User: An aspartate sits in a loop between an acidic helix and a short strand of the target, a putative Se/S carrier protein-like domain-containing protein from Actinomycetota. How does this antibody Fv meet it?

Target: MREPTVPYVVYGFGSTHDALVGERTLLEADVTTVTIPTPKGIGGLCGISLRVPWLEGADADVALLRAGCRWTARIEMLDF

Starting antibody: VH: EVQLQQSGPVLVKPGASVKISCKASGYTFTDYYIHWVRQSNGKSLEWIGRILPSDGATSYKHNFKDKASLTVDKSSSTAYMELHSLTSEDSAVYYCARMSLKYWGQGTTLTVSS VL: QAVVTQESALTTSPGETVTLTCRSSTGAGGGGYTFNWVQEKPDHLFTGLIAGTTYRMPGVPARFSGSLIGDKAALTITGAQTEDEAIYFCALGYNGLNVFGGGTKLTVL

Predicted structure:
């Protein structure tokens, strides 16, 4: 059975609106971005999150902060 | 409106260097990467590299690391690509692009001929 | 280095639904890669259509959509128009790097 080995940064948001603004913001900034279901065990977030390759995390942070797009959670995790 | 305006066509001899410009308008130039791509023989596309104007950070496809040098002039919102040691194989149309390849310049035709 | 493969040519008719595909040697949707789709119209007129595999860029007509179908990325044109006759490139993207496929020439007759 395959194990997840790829490192990512995942951004969680308090609303779907904020997550969608984040998605646009990241893609406009050339950040590799995939929308995923919010990982289990993180409360107080909407059902979608933004997954970014770990190596692009700094670019993603800058893009989101510059746009005033505030995440509620930022975690590092392995995924496929 | 986002616009990327490139410098005009260039005809040079083998061994020369050239500098192609890409002047940006309609957005905050320092905040976003500029990509460079070439199209050879009107068909295939090759990604060359990118630069972030705010700090000048660059990434290159490895086969272009010695061929291309990317720079910016923040005061004029202009990105530059210098191409070195040109051969006929470098004849192509060169483009700048941004925003996940959404917006492209009009292209700069480079002809390397003896 | 990843190899990105596309159909060389496809033919459709106005009003039909057509799907262009893009296969990477790295597999679909894994390894941190996504797919971008770019359109080239006559006179070297390029524009991006899809980023992040599924995100339709601003101003792109709603008939264009991006998806994963099995092990491939797909660009679907629902209700093709004569002006959609163009060459379509997919680009595999990761950490700012892009690897282009060979492009698909779409003919609309």
């Amino acid at each position: 059975m395959r194990e997840p080995t790829v490192p990512y940064v995942v951004y969680g948001f308090g609303s779907t609106h904020d997550a969608l603004v984040g998605e646009r913001t990241l893609l406009e900034a050339d950040v590799t971005t995939v929308t995923i279901p919010t990982p289990k065990g993180i409360g107080g977030l909407c059902g979608i999150s933004l997954r970014v390759p770990w190596l692009e995390g700094a670019d993603a942070d800058v893009a989101l902060l510059r746009a005033g797009c505030r995440w509620t959670a930022r975690i590092e995790m392995l995924d496929f | 409106e986002v616009q990327l305006q490139q410098s005009g066509p260039v005809l040079v001899k083998p061994g020369a260097s050239v500098k192609i410009s890409c002047k940006a308008s309609g957005y905050t130039f320092t905040d976003y990467y500029i990509h460079w791509v070439r199209q050879s023989n009107g068909k295939s596309l090759e990604w060359i590299g990118r630069i972030l104007p705010s700090d000048g950070a660059t990434s290159y496809k490895h086969n272009f690391k010695d061929k291309a040098s990317l720079t910016v002039d923040k005061s004029s919102s202009t990105a530059y690509m210098e191409l070195h040691s040109l051969t006929s194989e470098d004849s192509a149309v060169y483009y700048c692009a941004r925003m996940s390849l959404k917006y492209w310049g009009q292209g700069t035709t480079l002809t390397v001929s003896s | 280095q990843a190899v990105v493969t596309q159909e060389s040519a496809l033919t459709t008719s106005p009003g039909e639904t057509v799907t262009l595909t893009c296969r990477s040697s790295t597999g679909a949707g894994g390894g941190g890669y996504t797919f971008n789709w770019v359109q080239e119209k006559p006179d070297h007129l390029f524009t991006g259509l899809i980023a992040g595999t599924t995100y339709r860029m601003p101003g792109v007509p709603a008939r264009f959509s991006g998806s994963l179908i099995g092990d491939k990325a797909a660009l679907t044109i629902t209700g093709a128009q004569t002006e959609d006759e163009a060459i379509y490139f997919c680009a595999l993207g990761y950490n700012g790097l892009n690897v282009f496929g060979g492009g698909t020439k779409l003919t609309v007759l």

Reply: That is D30, held by heavy Y33, H35 and S100. Structures and binding effects here are all computed, with no experimental test. Numbering is sequential along each chain, and residues not marked heavy or light are the target's. Each step is compared with the reference, the best design so far.

User: Light G93, in CDR-L3, only grazes T32. What does light G93K do?

Reply: It is predicted to be helpful and becomes the reference. The lysine hydrogen-bonds to the D30 backbone and rests against T32. Reaching this loop probably outweighs the contacts lost by light Y94 and N95.

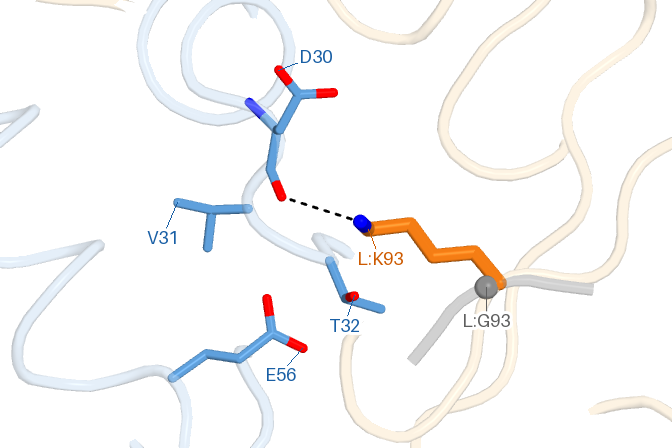
Light G93K beside D30, T32 and E56, with the old side chain gray, the new orange and target residues blue. The close-ups each come from a single predicted structure, whose polar contacts are dashed; the text follows the consensus of the predictions, so the two can differ.

User: What about heavy S54L, D55S and M99Q with light G96R? Heavy M99 lies against E28, light G96 brushes E56, and the others make no lasting contact.

Reply: The set is far inferior by the score. No reliable binding arrangement emerges, so contacts cannot explain why.

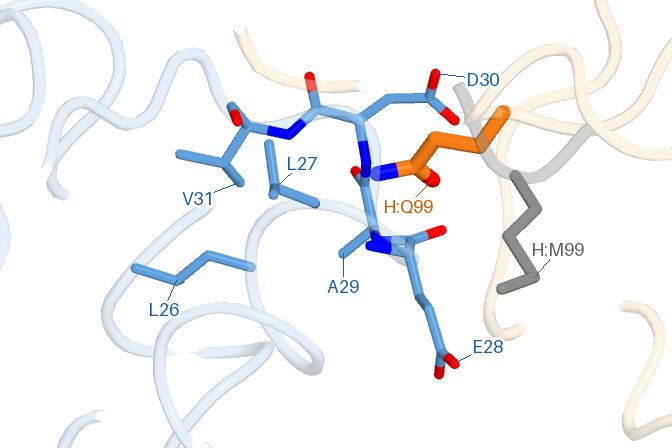
Heavy M99Q near L27, E28 and D30, overlaid on the reference pose.

User: Suppose heavy M99I, L101R and K102P in CDR-H3 join light K93N. Only heavy M99, at E28, and light K93, at D30 and T32, keep steady contact.

Reply: Predicted binding is much worse, and the antibody's placement is uncertain. Asparagine may be too short, or proline may distort the loop, but neither is tested alone.

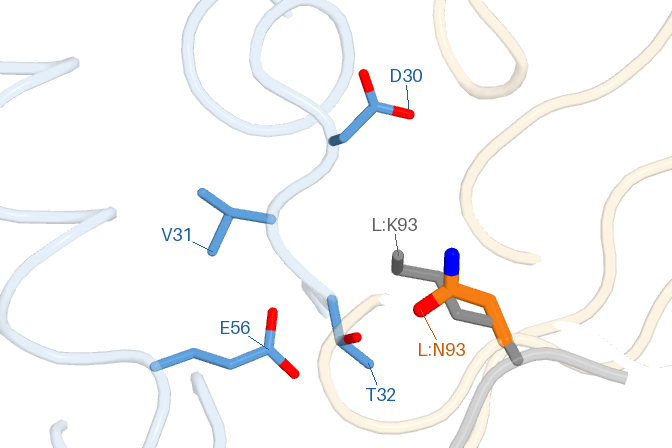
Light K93N near D30 and T32, overlaid on the reference pose.

User: And heavy D31T and Y32K with light Y55R and K93G? In order, the old residues contact R66; E28 and A29; E23, R24 and L27; and D30 and T32.

Reply: This is computed to be strongly unfavorable, with no dependable complex. Giving up a salt bridge, aromatic packing and the lysine's hydrogen bond together may be too much.

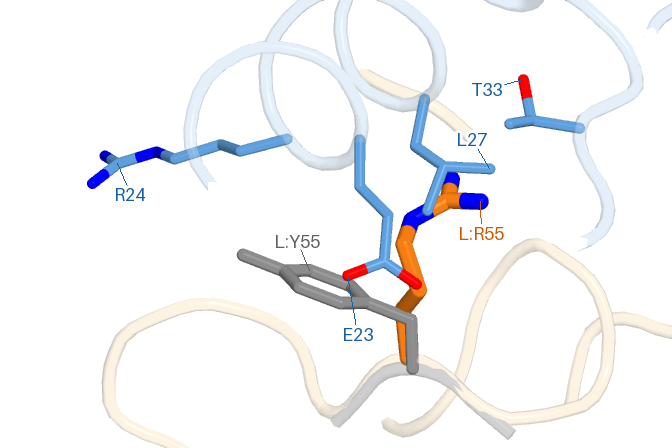
Light Y55R near E23, R24 and L27, overlaid on the reference pose.

User: How does light G96R fare alone, replacing the glycine that brushes E56?

Reply: It is predicted to be harmless but no real gain, so the reference stays. Arginine forms a salt bridge with D59 and a hydrogen bond to the target's L55 backbone. Heavy Y33 loses its hydrogen bond to D59, so the changes may cancel.

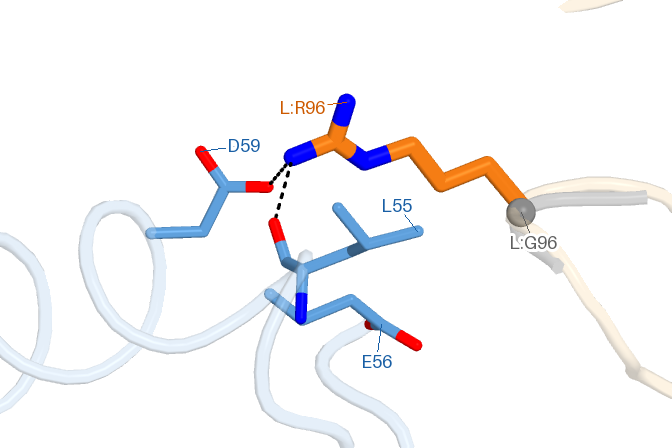
Light G96R beside the target's L55, E56 and D59.

User: Now combine light G96R with light Y55L and heavy R50Q and S54R. Light Y55 covers E23, R24 and L27, light G96 skims E56, heavy R50 skims D30 and D59, and heavy S54 has no steady partner.

Reply: This design is predicted to bind more tightly, and all four edits enter the reference. Light L55 keeps R24 and L27, light R96 pairs with D59, and heavy Q50 has no stable contact. Light K93 adds a salt bridge to E56 and a hydrogen bond to T32. Better-placed positive charge may explain the gain, even though heavy R54 nears the like-charged R66, but no single edit can be credited.

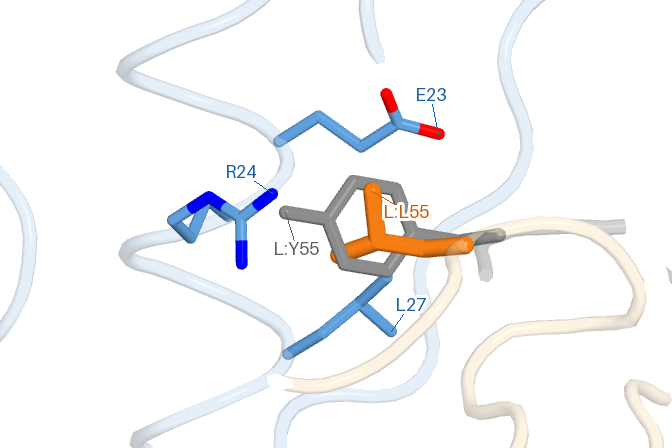
Light Y55L beside E23, R24 and L27.

User: What of heavy S100K with light G31Y, L55K and K93S? Heavy S100 bonds to L27 and D30, light G31 to the F80 backbone, and light K93 to D30, T32 and E56; light L55 touches R24 and L27.

Reply: They are predicted to be very harmful, leaving no trustworthy pose. Crowding at heavy 100 and lost reach at light 93 are plausible causes.

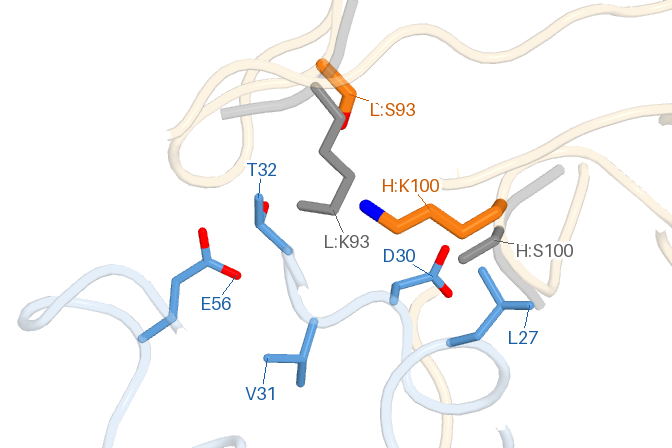
Heavy S100K and light K93S near L27, D30, T32 and E56.

User: Consider heavy D31E and M99G with light G32S and Y33P. The old residues respectively pair with R66, lean on E28, bond to Y8 through the backbone and graze V34.

Reply: By the score, this is far inferior. Heavy E31 keeps the salt bridge, but heavy G99 hardly reaches E28, light S32 trades Y8 for R51, and light P33 has no steady contact. Heavy H35 and S100 also lose contacts, suggesting a looser fit around D30.

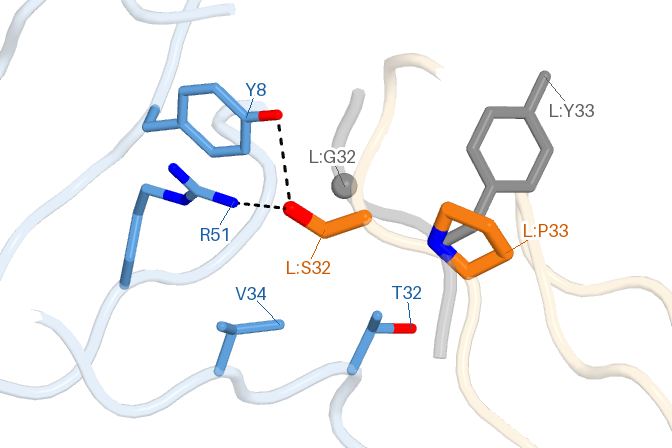
Light G32S and Y33P near Y8, V34 and R51.

User: Heavy Y32 rests on E28 and A29, light G52 skims L27 and T33, light L55 meets R24 and L27, and light R96 pairs with D59. What follows from heavy Y32L with light G52Y, L55V and R96I?

Reply: The variant is predicted to bind much more weakly, and its position is unresolved. Tyrosine may not fit the glycine's space, and isoleucine cannot form a salt bridge.

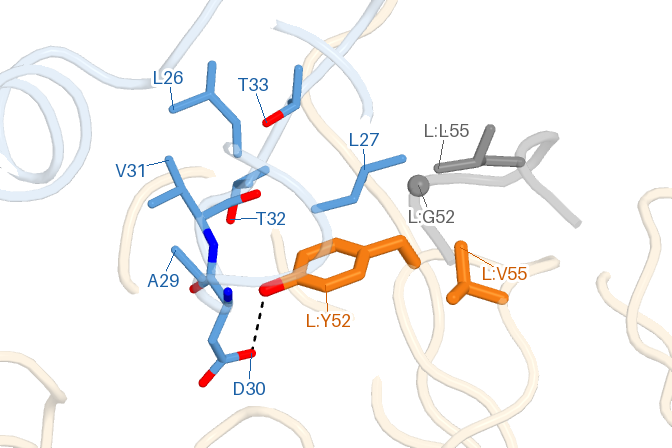
Light G52Y and L55V near L27, D30 and T33.

User: Heavy Y33 lies against D30 and D59 and hydrogen-bonds to the latter. What about heavy Y33L alone?

Reply: That edit is computed to be unfavorable. Leucine keeps D30 but loses D59, while light K93 loses its bonds to T32 and E56. Tyrosine's length and hydroxyl probably let it span both aspartates.

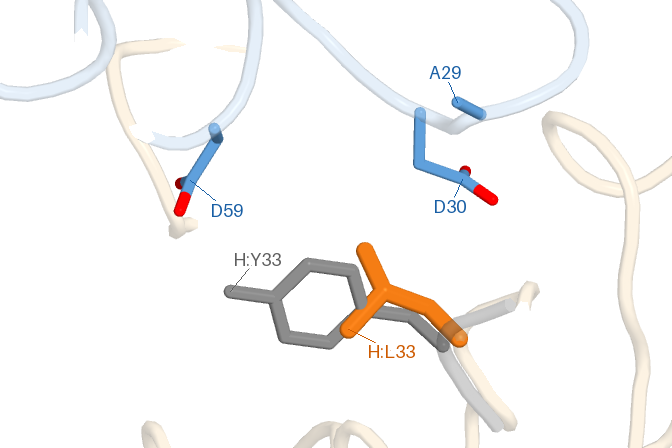
Heavy Y33L beside A29, D30 and D59.

User: Take heavy Y32T and Y33F with light G32Y and Y33F. The heavy tyrosines cover E28, A29, D30 and D59; light G32 bonds to Y8, and light Y33 grazes V34.

Reply: The combination is predicted to bind far worse. Light Y32 gains packing with V6, Y8 and P53, but light F33 has no lasting partner, heavy T32 loses A29 and heavy F33 loses D59. The new packing apparently cannot offset those losses.

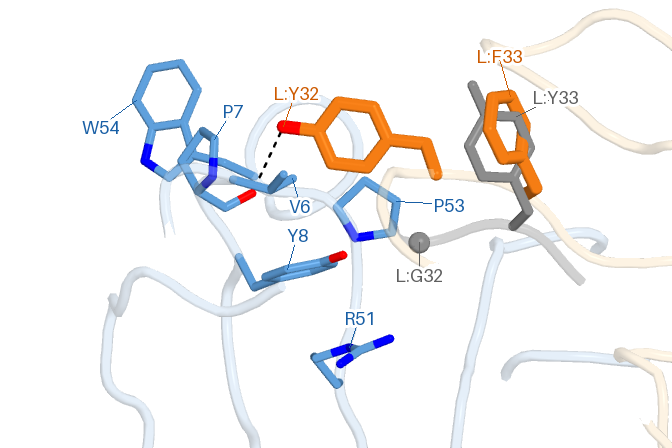
Light G32Y and Y33F near V6, Y8 and P53.

User: And heavy R54T with light G32T, R56Y and P58Q? Heavy R54 is near R66, light G32 bonds to Y8, light R56 brushes R24, and light P58 brushes R24 and E28.

Reply: These are predicted to be markedly harmful. Light T32 loses Y8 and only skims T32, V34 and R51 on the target; the other new residues hold no steady contact. Losing Y8 may matter, but with gains elsewhere the contacts explain little.

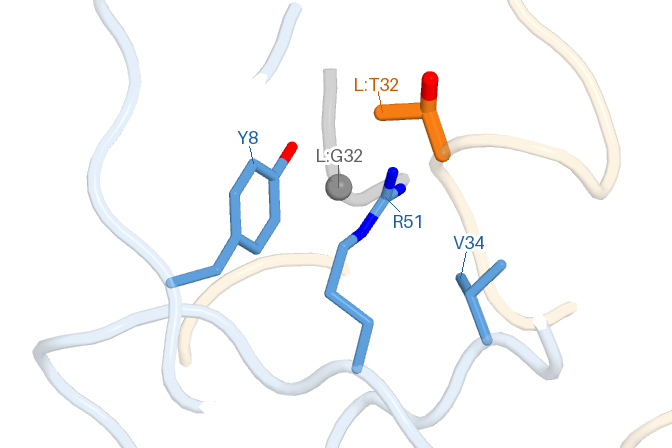
Light G32T near Y8, V34 and R51.

User: What if heavy Y33L comes with light G32H, G52K and L55V? The old residues respectively hold D30 and D59, bond to Y8, skim L27 and T33, and touch R24 and L27.

Reply: The result is computed to be highly unfavorable, without a credible pose. Heavy Y33L already costs something alone, and replacing the glycines may add crowding.

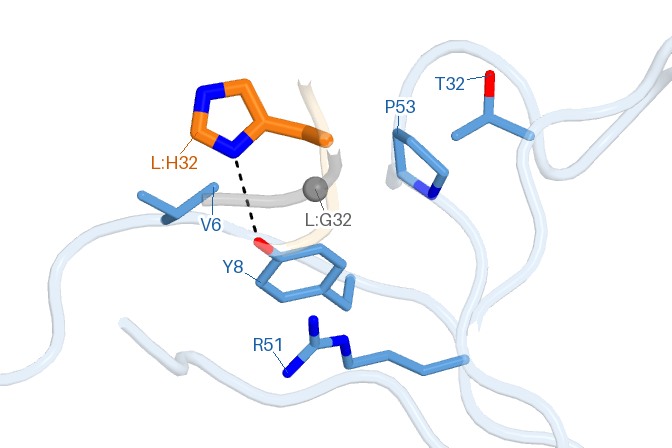
Light G32H near Y8, R51 and P53.

User: How about heavy D31Q and M99F with light P58G and N95F? Heavy D31 pairs with R66, heavy M99 meets E28, and light P58 brushes R24 and E28. Light N95 touches the target's L55 and makes backbone bonds to T32 and E56.

Reply: Weaker binding is predicted. Heavy F99 keeps E28, light F95 lies against the target's L55 and E56, and light G58 loses touch. The R66 salt bridge, light 95's backbone bonds and heavy Y33's hold on D59 vanish, which likely outweighs the aromatic packing.

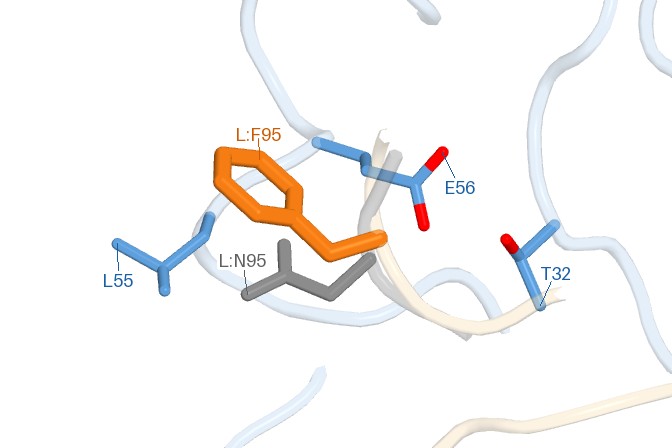
Light N95F beside the target's T32, L55 and E56.

User: Light K93 bonds to D30, T32 and E56. What does light K93R change?

Reply: It is about level by the score, and lysine stays. Arginine keeps the packing and backbone hydrogen bond at D30 but drops T32 and E56, suggesting that D30 is the contact that matters most.

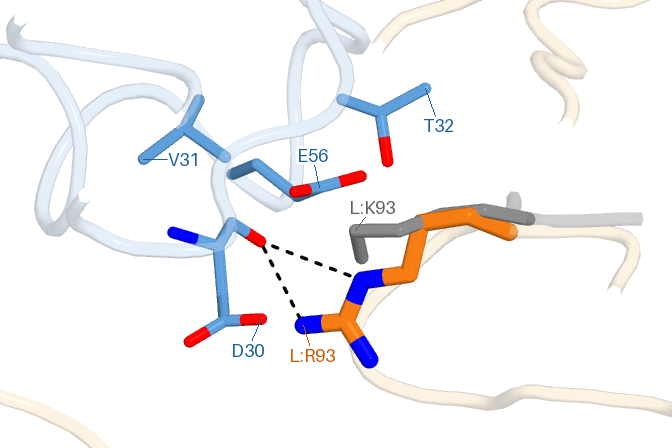
Light K93R beside D30, T32 and E56.

User: And heavy Y33F and R54L with light G31L and K93G? Heavy Y33 holds D30 and D59, heavy R54 neighbors R66, light G31 bonds to F80, and light K93 reaches D30, T32 and E56.

Reply: Binding is predicted to be far worse, with no well-defined complex. Removing both the tyrosine hydroxyl and the lysine plausibly weakens the hold on the acidic patch.

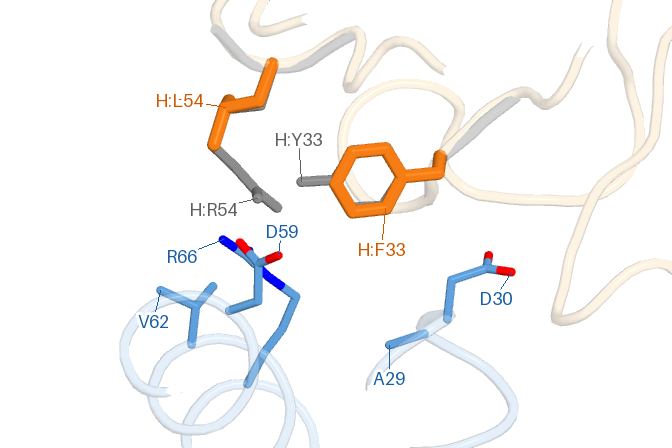
Heavy Y33F and R54L near D30, D59 and R66, overlaid on the reference pose.

User: Which design is best overall?

Reply: The one with heavy R50Q and S54R and light Y55L, G93K and G96R. It is far superior to the start by the score, and its interface is predicted with confidence.

Final antibody: VH: EVQLQQSGPVLVKPGASVKISCKASGYTFTDYYIHWVRQSNGKSLEWIGQILPRDGATSYKHNFKDKASLTVDKSSSTAYMELHSLTSEDSAVYYCARMSLKYWGQGTTLTVSS VL: QAVVTQESALTTSPGETVTLTCRSSTGAGGGGYTFNWVQEKPDHLFTGLIAGTTLRMPGVPARFSGSLIGDKAALTITGAQTEDEAIYFCALKYNRLNVFGGGTKLTVL

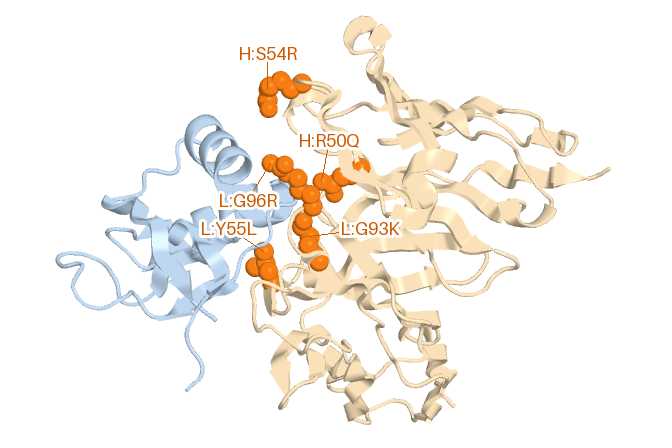
The final complex, with the target pale blue, the antibody pale orange and changed side chains as orange spheres.

User: So what does this target want from a binder?

Reply: The predictions favor surrounding D30 and the neighboring acids with hydrogen-bond donors and positive charge. Single edits support a long basic residue at light 93, reaching the D30 backbone, and tyrosine at heavy 33, spanning D30 and D59. Arginine at light 96 pairs with D59 but brings no gain alone.

The best model also uses heavy H35 and S100 at D30, an acid at heavy 31 facing R66, packing from heavy Y32 and M99 at E28, and leucine at light 55 against R24 and L27.

The predictions argue against shortening light 93 or stripping heavy Y33 of its hydroxyl. Replacing the glycines at light 31, 32 and 52 also looks risky, though that evidence comes only from combined edits.